The starting design was a nanobody (VHH) that sat against a NucA/NucB deoxyribonuclease domain-containing protein from Streptomyces, using all three CDR loops and part of its framework. All the structures and binding effects described here were predicted by computation, and none was measured.

Target sequence: MFVVDGSRTPKIAINDKSAIDAGHPFLLTAMRNSKDGYLNRELAGCGKSVWNGPQSCDEYPFASTFEGGIGAQTMGVPVAEQRTQFRDLGKFMSTNRMKRGDQFLVAVTNVRREHGIYIAG

Starting nanobody: EVQLVESGGGLVQPGRSLTLSCAASGFYISNYRVGWYRQAPGKQRELVAAIADTRIRYADSVKGRFTISRDNAKNSIYLQMNSLRPEDTALYYCAARDSQGTNSPVYWGQGTQVTVSS

Structure prediction before any mutation:
Amino acid sequence: MFVVDGSRTPKIAINDKSAIDAGHPFLLTAMRNSKDGYLNRELAGCGKSVWNGPQSCDEYPFASTFEGGIGAQTMGVPVAEQRTQFRDLGKFMSTNRMKRGDQFLVAVTNVRREHGIYIAG
Amino acid sequence: EVQLVESGGGLVQPGRSLTLSCAASGFYISNYRVGWYRQAPGKQRELVAAIADTRIRYADSVKGRFTISRDNAKNSIYLQMNSLRPEDTALYYCAARDSQGTNSPVYWGQGTQVTVSS
Repeated sequence: MFVVDGSRTPKIAINDKSAIDAGHPFLLTAMRNSKDGYLNRELAGCGKSVWNGPQSCDEYPFASTFEGGIGAQTMGVPVAEQRTQFRDLGKFMSTNRMKRGDQFLVAVTNVRREHGIYIAG
Repeated sequence: EVQLVESGGGLVQPGRSLTLSCAASGFYISNYRVGWYRQAPGKQRELVAAIADTRIRYADSVKGRFTISRDNAKNSIYLQMNSLRPEDTALYYCAARDSQGTNSPVYWGQGTQVTVSS
């Protein structure tokens, strides 16, 4: 199980939780191919940065999964959160010896929804 | 006013071919990322094929058998499906997303049924 922690990466956790609530899958399939991952970013509209300053385009489902791409939910997040997420997901994949086609669950913690608003932390 | 309308589905025998079409209205597909998804009963929707500019991605299960294309003059997207198998049975949807911006909406068609059975 890969855990997205709203206390570590609050904006990413909000994007992920709201995407799962909207019906995006939480059982994902590792691609283990960086070229395919880059294409998923392009397909979601995150391949060109249009963000000013310290923000990056986040995607759910993740670009490194078969479920990513054109239908992914996107949100602007701090670049520091993207770096943390990249390291966390990479460590998860390597620690679990994930191969192409292996599946994993996503859980989001430290995010709640109050009156239609997502709050992380 | 934006619409994607799929057609070309049907019942076919294993090993045969079908061509799905997706006609777009209300926008020009040349400015969009486009793709085909499918959903079988009891399963999650999966990407079949997609185009971003000149790059194409296929699902592993269809690579070498299916070909995605678009015709900007007809404002249409196609999926050529060869060597069809029973496991290709699904409702097939086209999807489009504006290539600009990071909050662009995704447009979906209603779907066309493909059933592969002897």

Residues are numbered sequentially along each chain, without an antibody scheme. The nanobody's Arg33, Ala50, Ala52 and Arg55 lay along a target helix bearing Leu39, Glu42 and Leu43, while its Tyr37 and Arg97 held the neighbouring loop around Ile70. Binder Arg57 and Asp60 rested against target Phe66, with Asp60 also forming a salt bridge to target Arg100. In CDR3, Thr102 reached the target's Trp51.

The first mutant, A96I, enlarged a CDR3 alanine that only grazed target Ile70. Computed binding went down sharply, and the nanobody could no longer be placed with confidence. There was probably too little room here for a branched side chain.

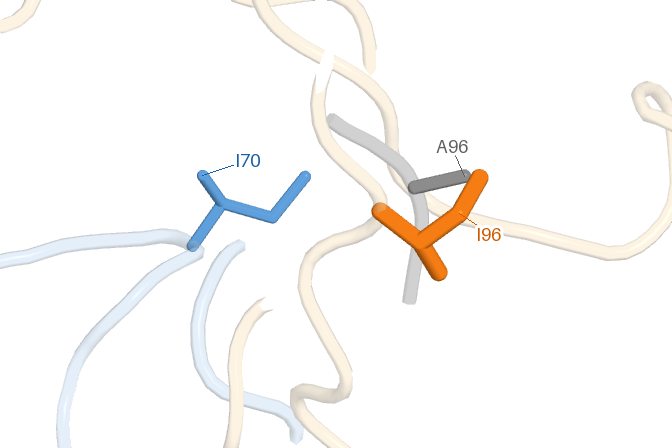
A96I laid onto the earlier design's pose near target Ile70, with the old side chain gray, the new one orange and the target blue. In every panel, a dashed line is a polar contact in that particular model; the discussion ignores those that don't recur across predictions.

R33I, again made on the starting design, replaced a CDR1 arginine that lay against target Glu42 and Leu43, forming a salt bridge with Glu42 and a hydrogen bond to its backbone. The modelled interface deteriorated. No reliable pose emerged, but isoleucine can supply neither polar interaction, which may explain the loss.

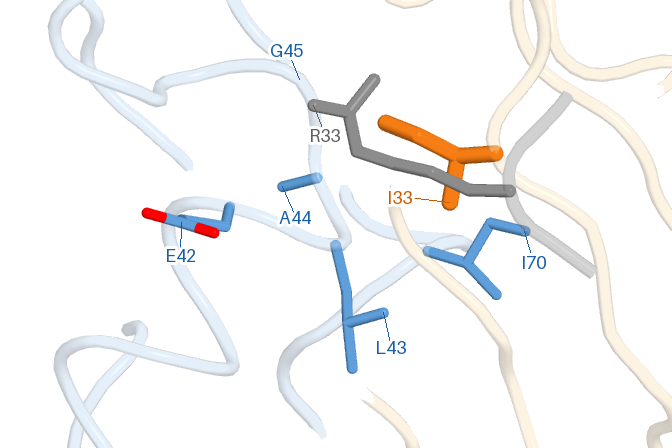
R33I with target Glu42, Leu43, Ala44, Gly45 and Ile70.

A96D put an acid in place of the alanine at the edge of target Ile70. This was predicted to destabilize the complex severely, and it left the binding mode uncertain. With a hydrophobic and a charged replacement both faring badly, size seemed the common problem, perhaps compounded here by burial of a charge.

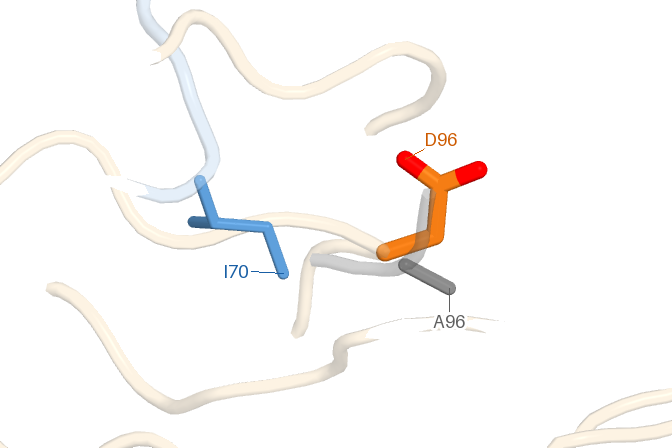
A96D superimposed on the earlier pose, beside target Ile70.

In CDR2, A50L lengthened an alanine that rested on target Leu43. Computed binding fell a long way, and no dependable arrangement of the two chains was found. The alanine methyl group likely already filled the space against the helix, so that a leucine would push the partners apart.

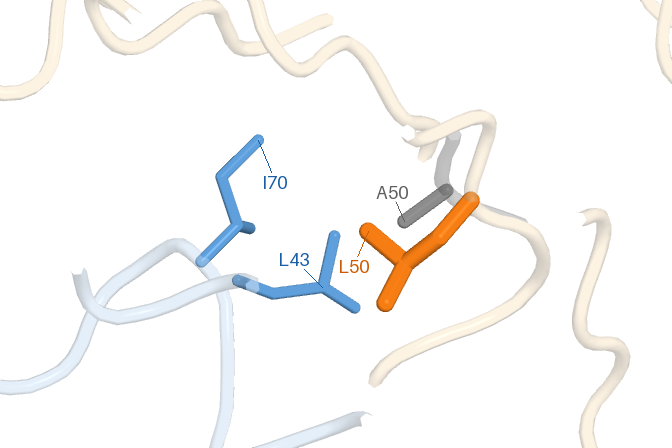
A50L with target Leu43 and Ile70.

R97I removed the CDR3 arginine that lay across target Ala44 and Ile70 and hydrogen-bonded to the backbone of Ile70 and Ala72. The modelled interface deteriorated badly, with no well-defined pose. Isoleucine offers hydrophobic surface, but it lacks the reach and the donor groups that presumably fastened this target loop.

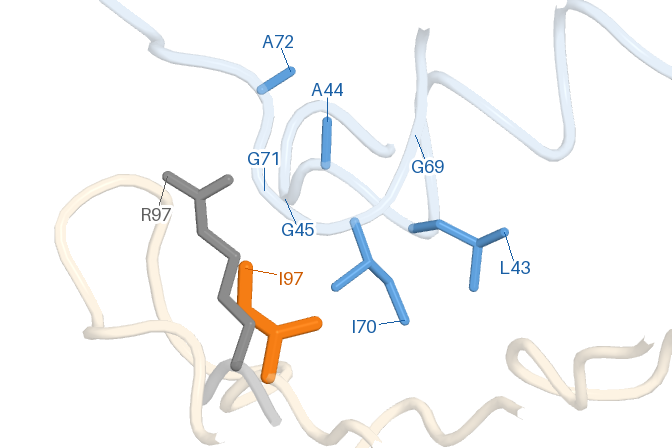
R97I among target Leu43, Ala44, Gly45 and the loop from Gly69 to Ala72.

R33E reversed the charge of the binder arginine paired with target Glu42. The edit was predicted to destabilize the complex greatly, and the nanobody had no convincing placement. A glutamate would be expected to repel Glu42, and its side chain could not donate a hydrogen bond to the backbone there.

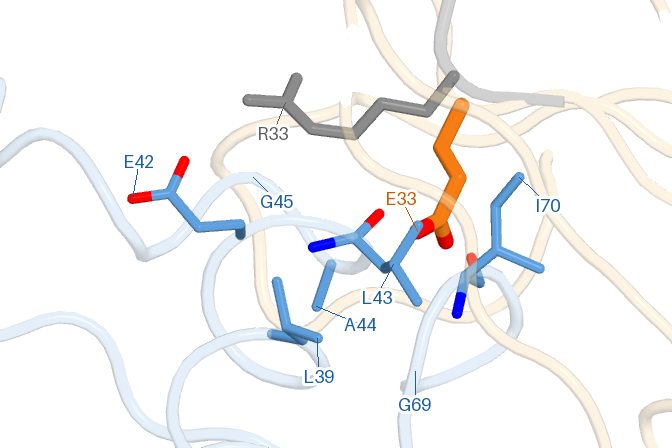
R33E overlaid on the earlier pose, with target residues including Leu39, Glu42, Leu43 and Ile70.

I56V trimmed one carbon from a CDR2 residue in marginal contact with target Leu39. Computed binding was essentially unchanged, and the starting design remained the best design so far. Valine brushed Leu39 just as lightly, although binder Tyr37 lost its packing against target Ile70. The extra carbon apparently contributed little.

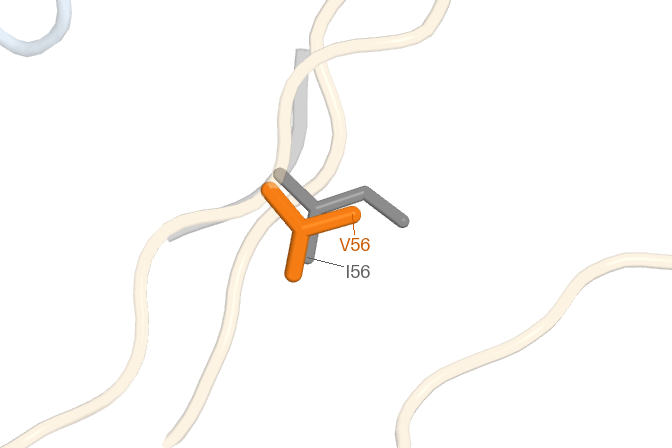
I56V, with no target residue near enough to be drawn.

T102P changed the CDR3 threonine that leaned on target Trp51 and Cys57. The modelled interface improved, and this mutant became the best design so far, the parent for the edits that followed. Proline touched the same two residues, so the contacts alone did not explain the gain. Its ring may have stiffened the loop in a suitable shape, and proline often sits well against tryptophan.

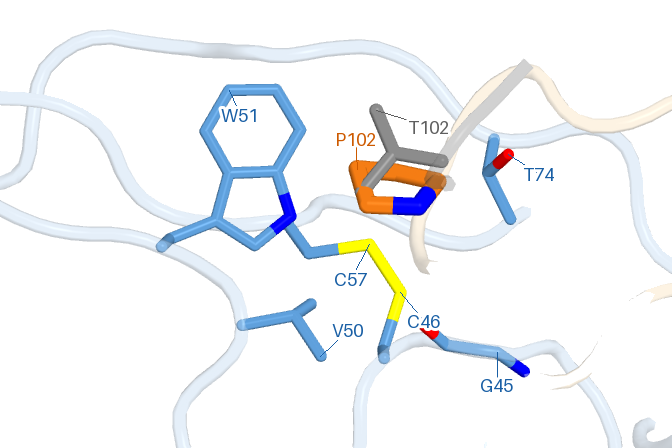
T102P with target residues including Val50, Trp51, Cys57 and Thr74.

D53G removed a CDR2 aspartate in mixed surroundings: it formed a salt bridge with target Lys48 but also lay near the like charge of target Glu42. Computed binding went down, so the aspartate stayed. Glycine made no consistent contact with the target. The salt bridge may have been worth more than the repulsion cost, or glycine may have loosened the loop.

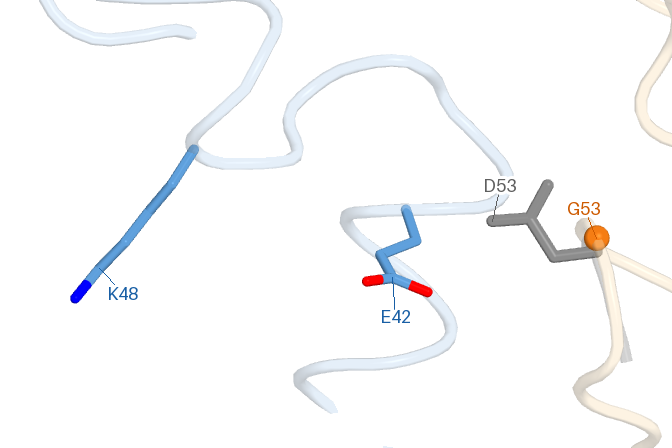
D53G with target Glu42 and Lys48.

G35Y introduced an aromatic ring at a CDR1 glycine that scarcely reached target Ile70. It was predicted to be strongly destabilizing, and no trustworthy pose remained. As at binder position 96, a light contact probably did not mean there was free space to fill.

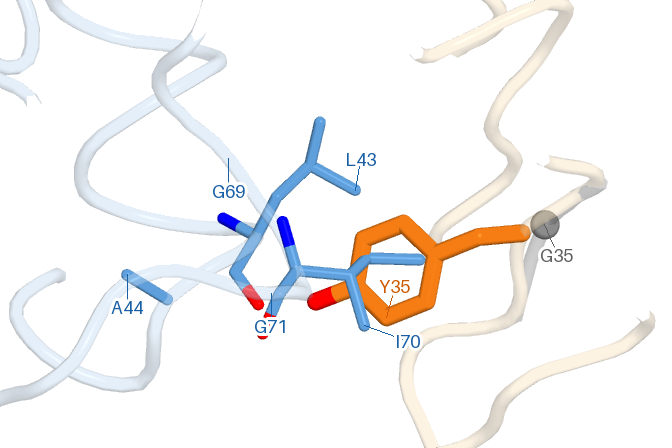
G35Y placed on the earlier pose, with target Leu43, Ala44, Gly69, Ile70 and Gly71.

R33N put a short, neutral amide in place of the arginine, which in the best design so far hydrogen-bonded to the backbone of target Glu42 and touched Leu43. Computed binding went up, and the edit was carried forward with T102P. Asparagine kept both contacts and added a hydrogen bond to the Leu43 backbone, while binder Tyr37 lost one to the backbone of target Ile70. The amide seemed to have the length and geometry to engage the main chain of both helix residues at once.

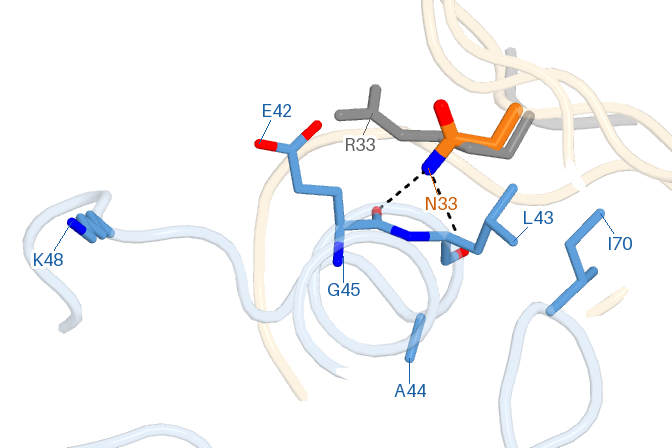
R33N with target Glu42, Leu43, Ala44, Gly45, Lys48 and Ile70.

N33H exchanged that asparagine, with its bonds to the Glu42 and Leu43 backbone, for another polar residue. The modelled interface deteriorated markedly. Histidine lay against both target residues but bonded only to Glu42. Elsewhere, binder Tyr37 regained its bond to target Ile70 and binder Gln44 met target Pro25, while binder Arg57 lost its packing on target Phe66. The bulkier ring probably could not reproduce the amide's geometry.

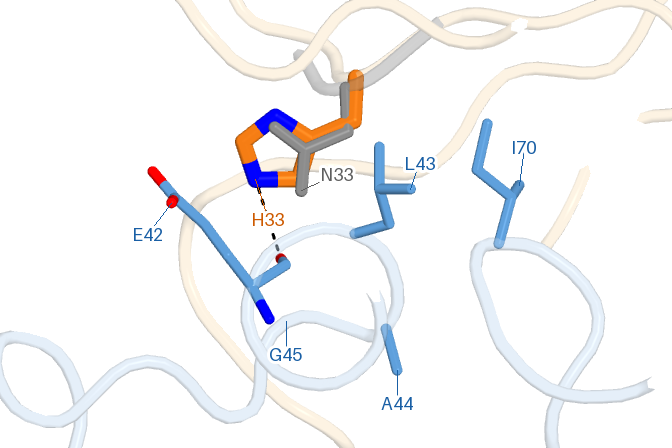
N33H beside target Glu42 to Gly45 and Ile70.

N33V replaced the same backbone-bonding asparagine with a hydrophobic residue of similar size. Computed binding dropped steeply. Valine made contact with target Leu43 and Ile70 but formed no hydrogen bonds, which suggested that compactness alone was not enough here.

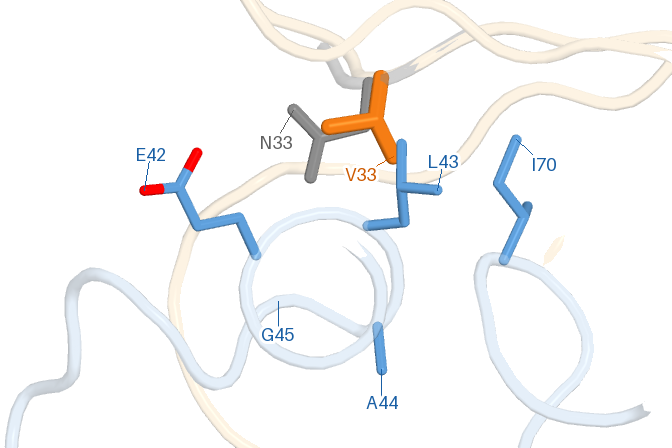
N33V with target residues including Glu42, Leu43 and Ile70.

With N33L, the amide bonded to target Glu42 and Leu43 gave way to a hydrocarbon of much the same shape. The edit was predicted to destabilize the complex heavily. Leucine kept only the packing against Leu43. Binder Tyr37 and Ala52 gained contacts with target Ile70 and Glu42, respectively, but binder Arg57 lost its hold on Phe66 and Arg97 its packing on Ile70. The likeliest reading was again that asparagine's hydrogen bonds mattered more than its outline.

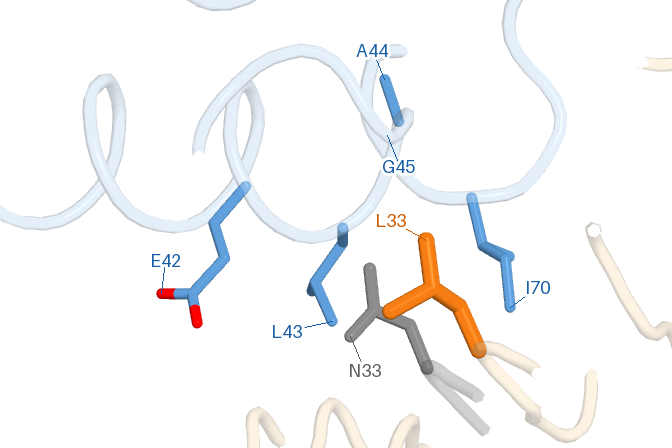
N33L near target Glu42, Leu43, Ala44, Gly45 and Ile70.

G101V added a side chain to a CDR3 glycine that shared a main-chain hydrogen bond with target Gly45. This was predicted to stabilize the complex, making R33N/G101V/T102P the best design so far. Valine itself gave up the hydrogen bond and only skimmed target Val50. However, binder Asn103 now lay against target Trp51 and bonded to Thr74 in a new way, replacing an earlier backbone-mediated bond. The benefit was therefore probably indirect, with the less flexible valine favoring a loop shape that presented Asn103 better.

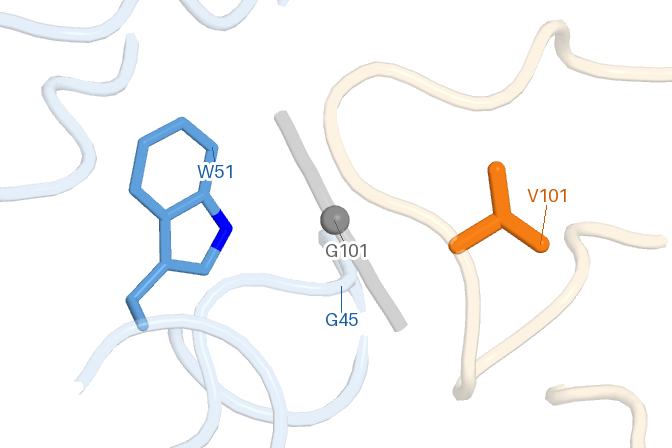
G101V with target Gly45 and Trp51.

On that background, R97M replaced the arginine that rested on target Ala44 and Ile70 and bonded to the backbone of both, as well as that of Ala72. Computed binding went down drastically, and the pose became uncertain. Methionine is long and flexible, yet it fared badly just as isoleucine had, pointing to the guanidinium group and its hydrogen bonds as the important feature.

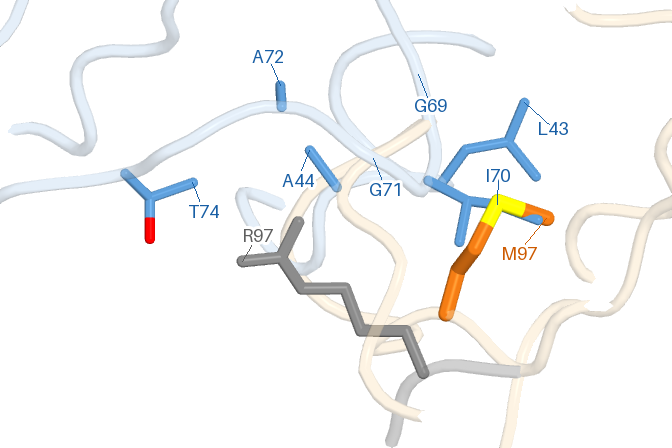
R97M set onto the earlier pose, with target residues including Ala44, Ile70 and Ala72.

N33R put the starting arginine back in place of the asparagine that bonded to target Glu42 and Leu43. The modelled interface deteriorated greatly. Arginine touched both residues but bonded only to the Glu42 backbone, and a restored bond from binder Tyr37 to target Ile70 did not compensate. This resembled the histidine mutant and supported the idea that the bond to Leu43 set asparagine apart.

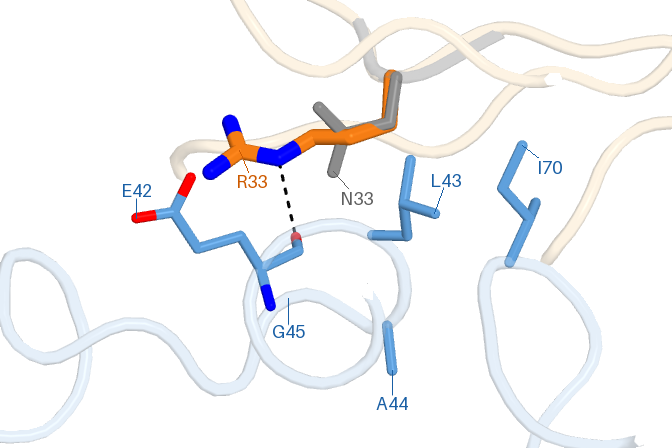
N33R alongside target Glu42 to Gly45 and Ile70.

Q100E turned a CDR3 glutamine in glancing contact with target Val50 into an acid. Computed binding went down, and the glutamine was kept. Glutamate had no persistent partner on the target. So small a change in contacts did not readily explain the result, although the added negative charge may have been unfavorable.

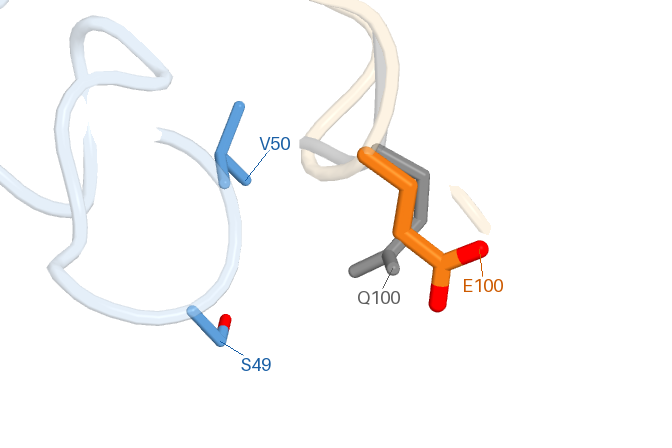
Q100E with target Ser49 and Val50.

The best design overall was R33N/G101V/T102P, with computed binding far above that of the starting design and a confidently modelled interface.

Final nanobody: EVQLVESGGGLVQPGRSLTLSCAASGFYISNYNVGWYRQAPGKQRELVAAIADTRIRYADSVKGRFTISRDNAKNSIYLQMNSLRPEDTALYYCAARDSQVPNSPVYWGQGTQVTVSS

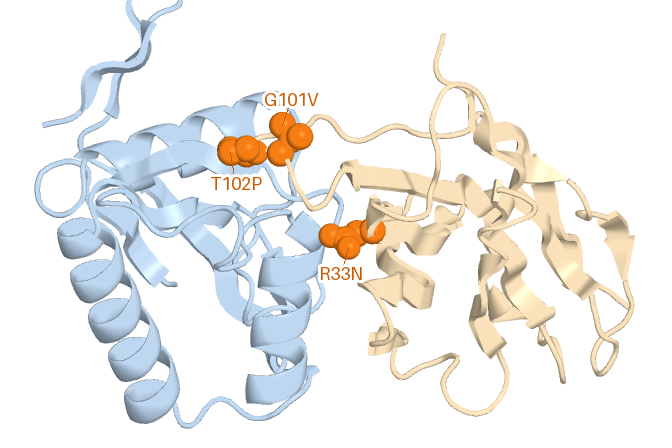
The whole final complex, with the target pale blue, the binder pale orange and the side chains changed by R33N/G101V/T102P as orange spheres.

Taken together, the predictions favored a binder that hydrogen-bonds to this target's exposed backbone while fitting closely around its Leu43 and Ile70. Two binder positions stood out. Position 33 favored asparagine, a short amide that reached the main chain of target Glu42 and Leu43. Position 97 favored arginine, a long donor that reached the main chain of target Ala44, Ile70 and Ala72. Around them, the preferred binder residues were small: Gly35, Ala50 and Ala96. In CDR3, the conformationally restricted Val101 and Pro102 were favored, with Pro102 and Asn103 lying against target Trp51.

The rest of the modelled interface was not tested by edits. It included binder Arg55 on target Leu39 and Glu42, binder Arg57 on target Asn40, Phe66 and Gly68, and binder Asp60 on target Phe66 and Arg100. The binder's Tyr37 and Val106 met the target loop around Gly71, its Ala52 touched Leu43, and its Gln44 touched Pro25.

The predictions argued against adding bulk at binder positions 35, 50 and 96, trading the hydrogen-bonding side chains at 33 and 97 for hydrophobic ones, or placing a larger polar or charged residue at 33. They also disfavored removing the acid at 53, which paired with target Lys48, and introducing one at binder position 100.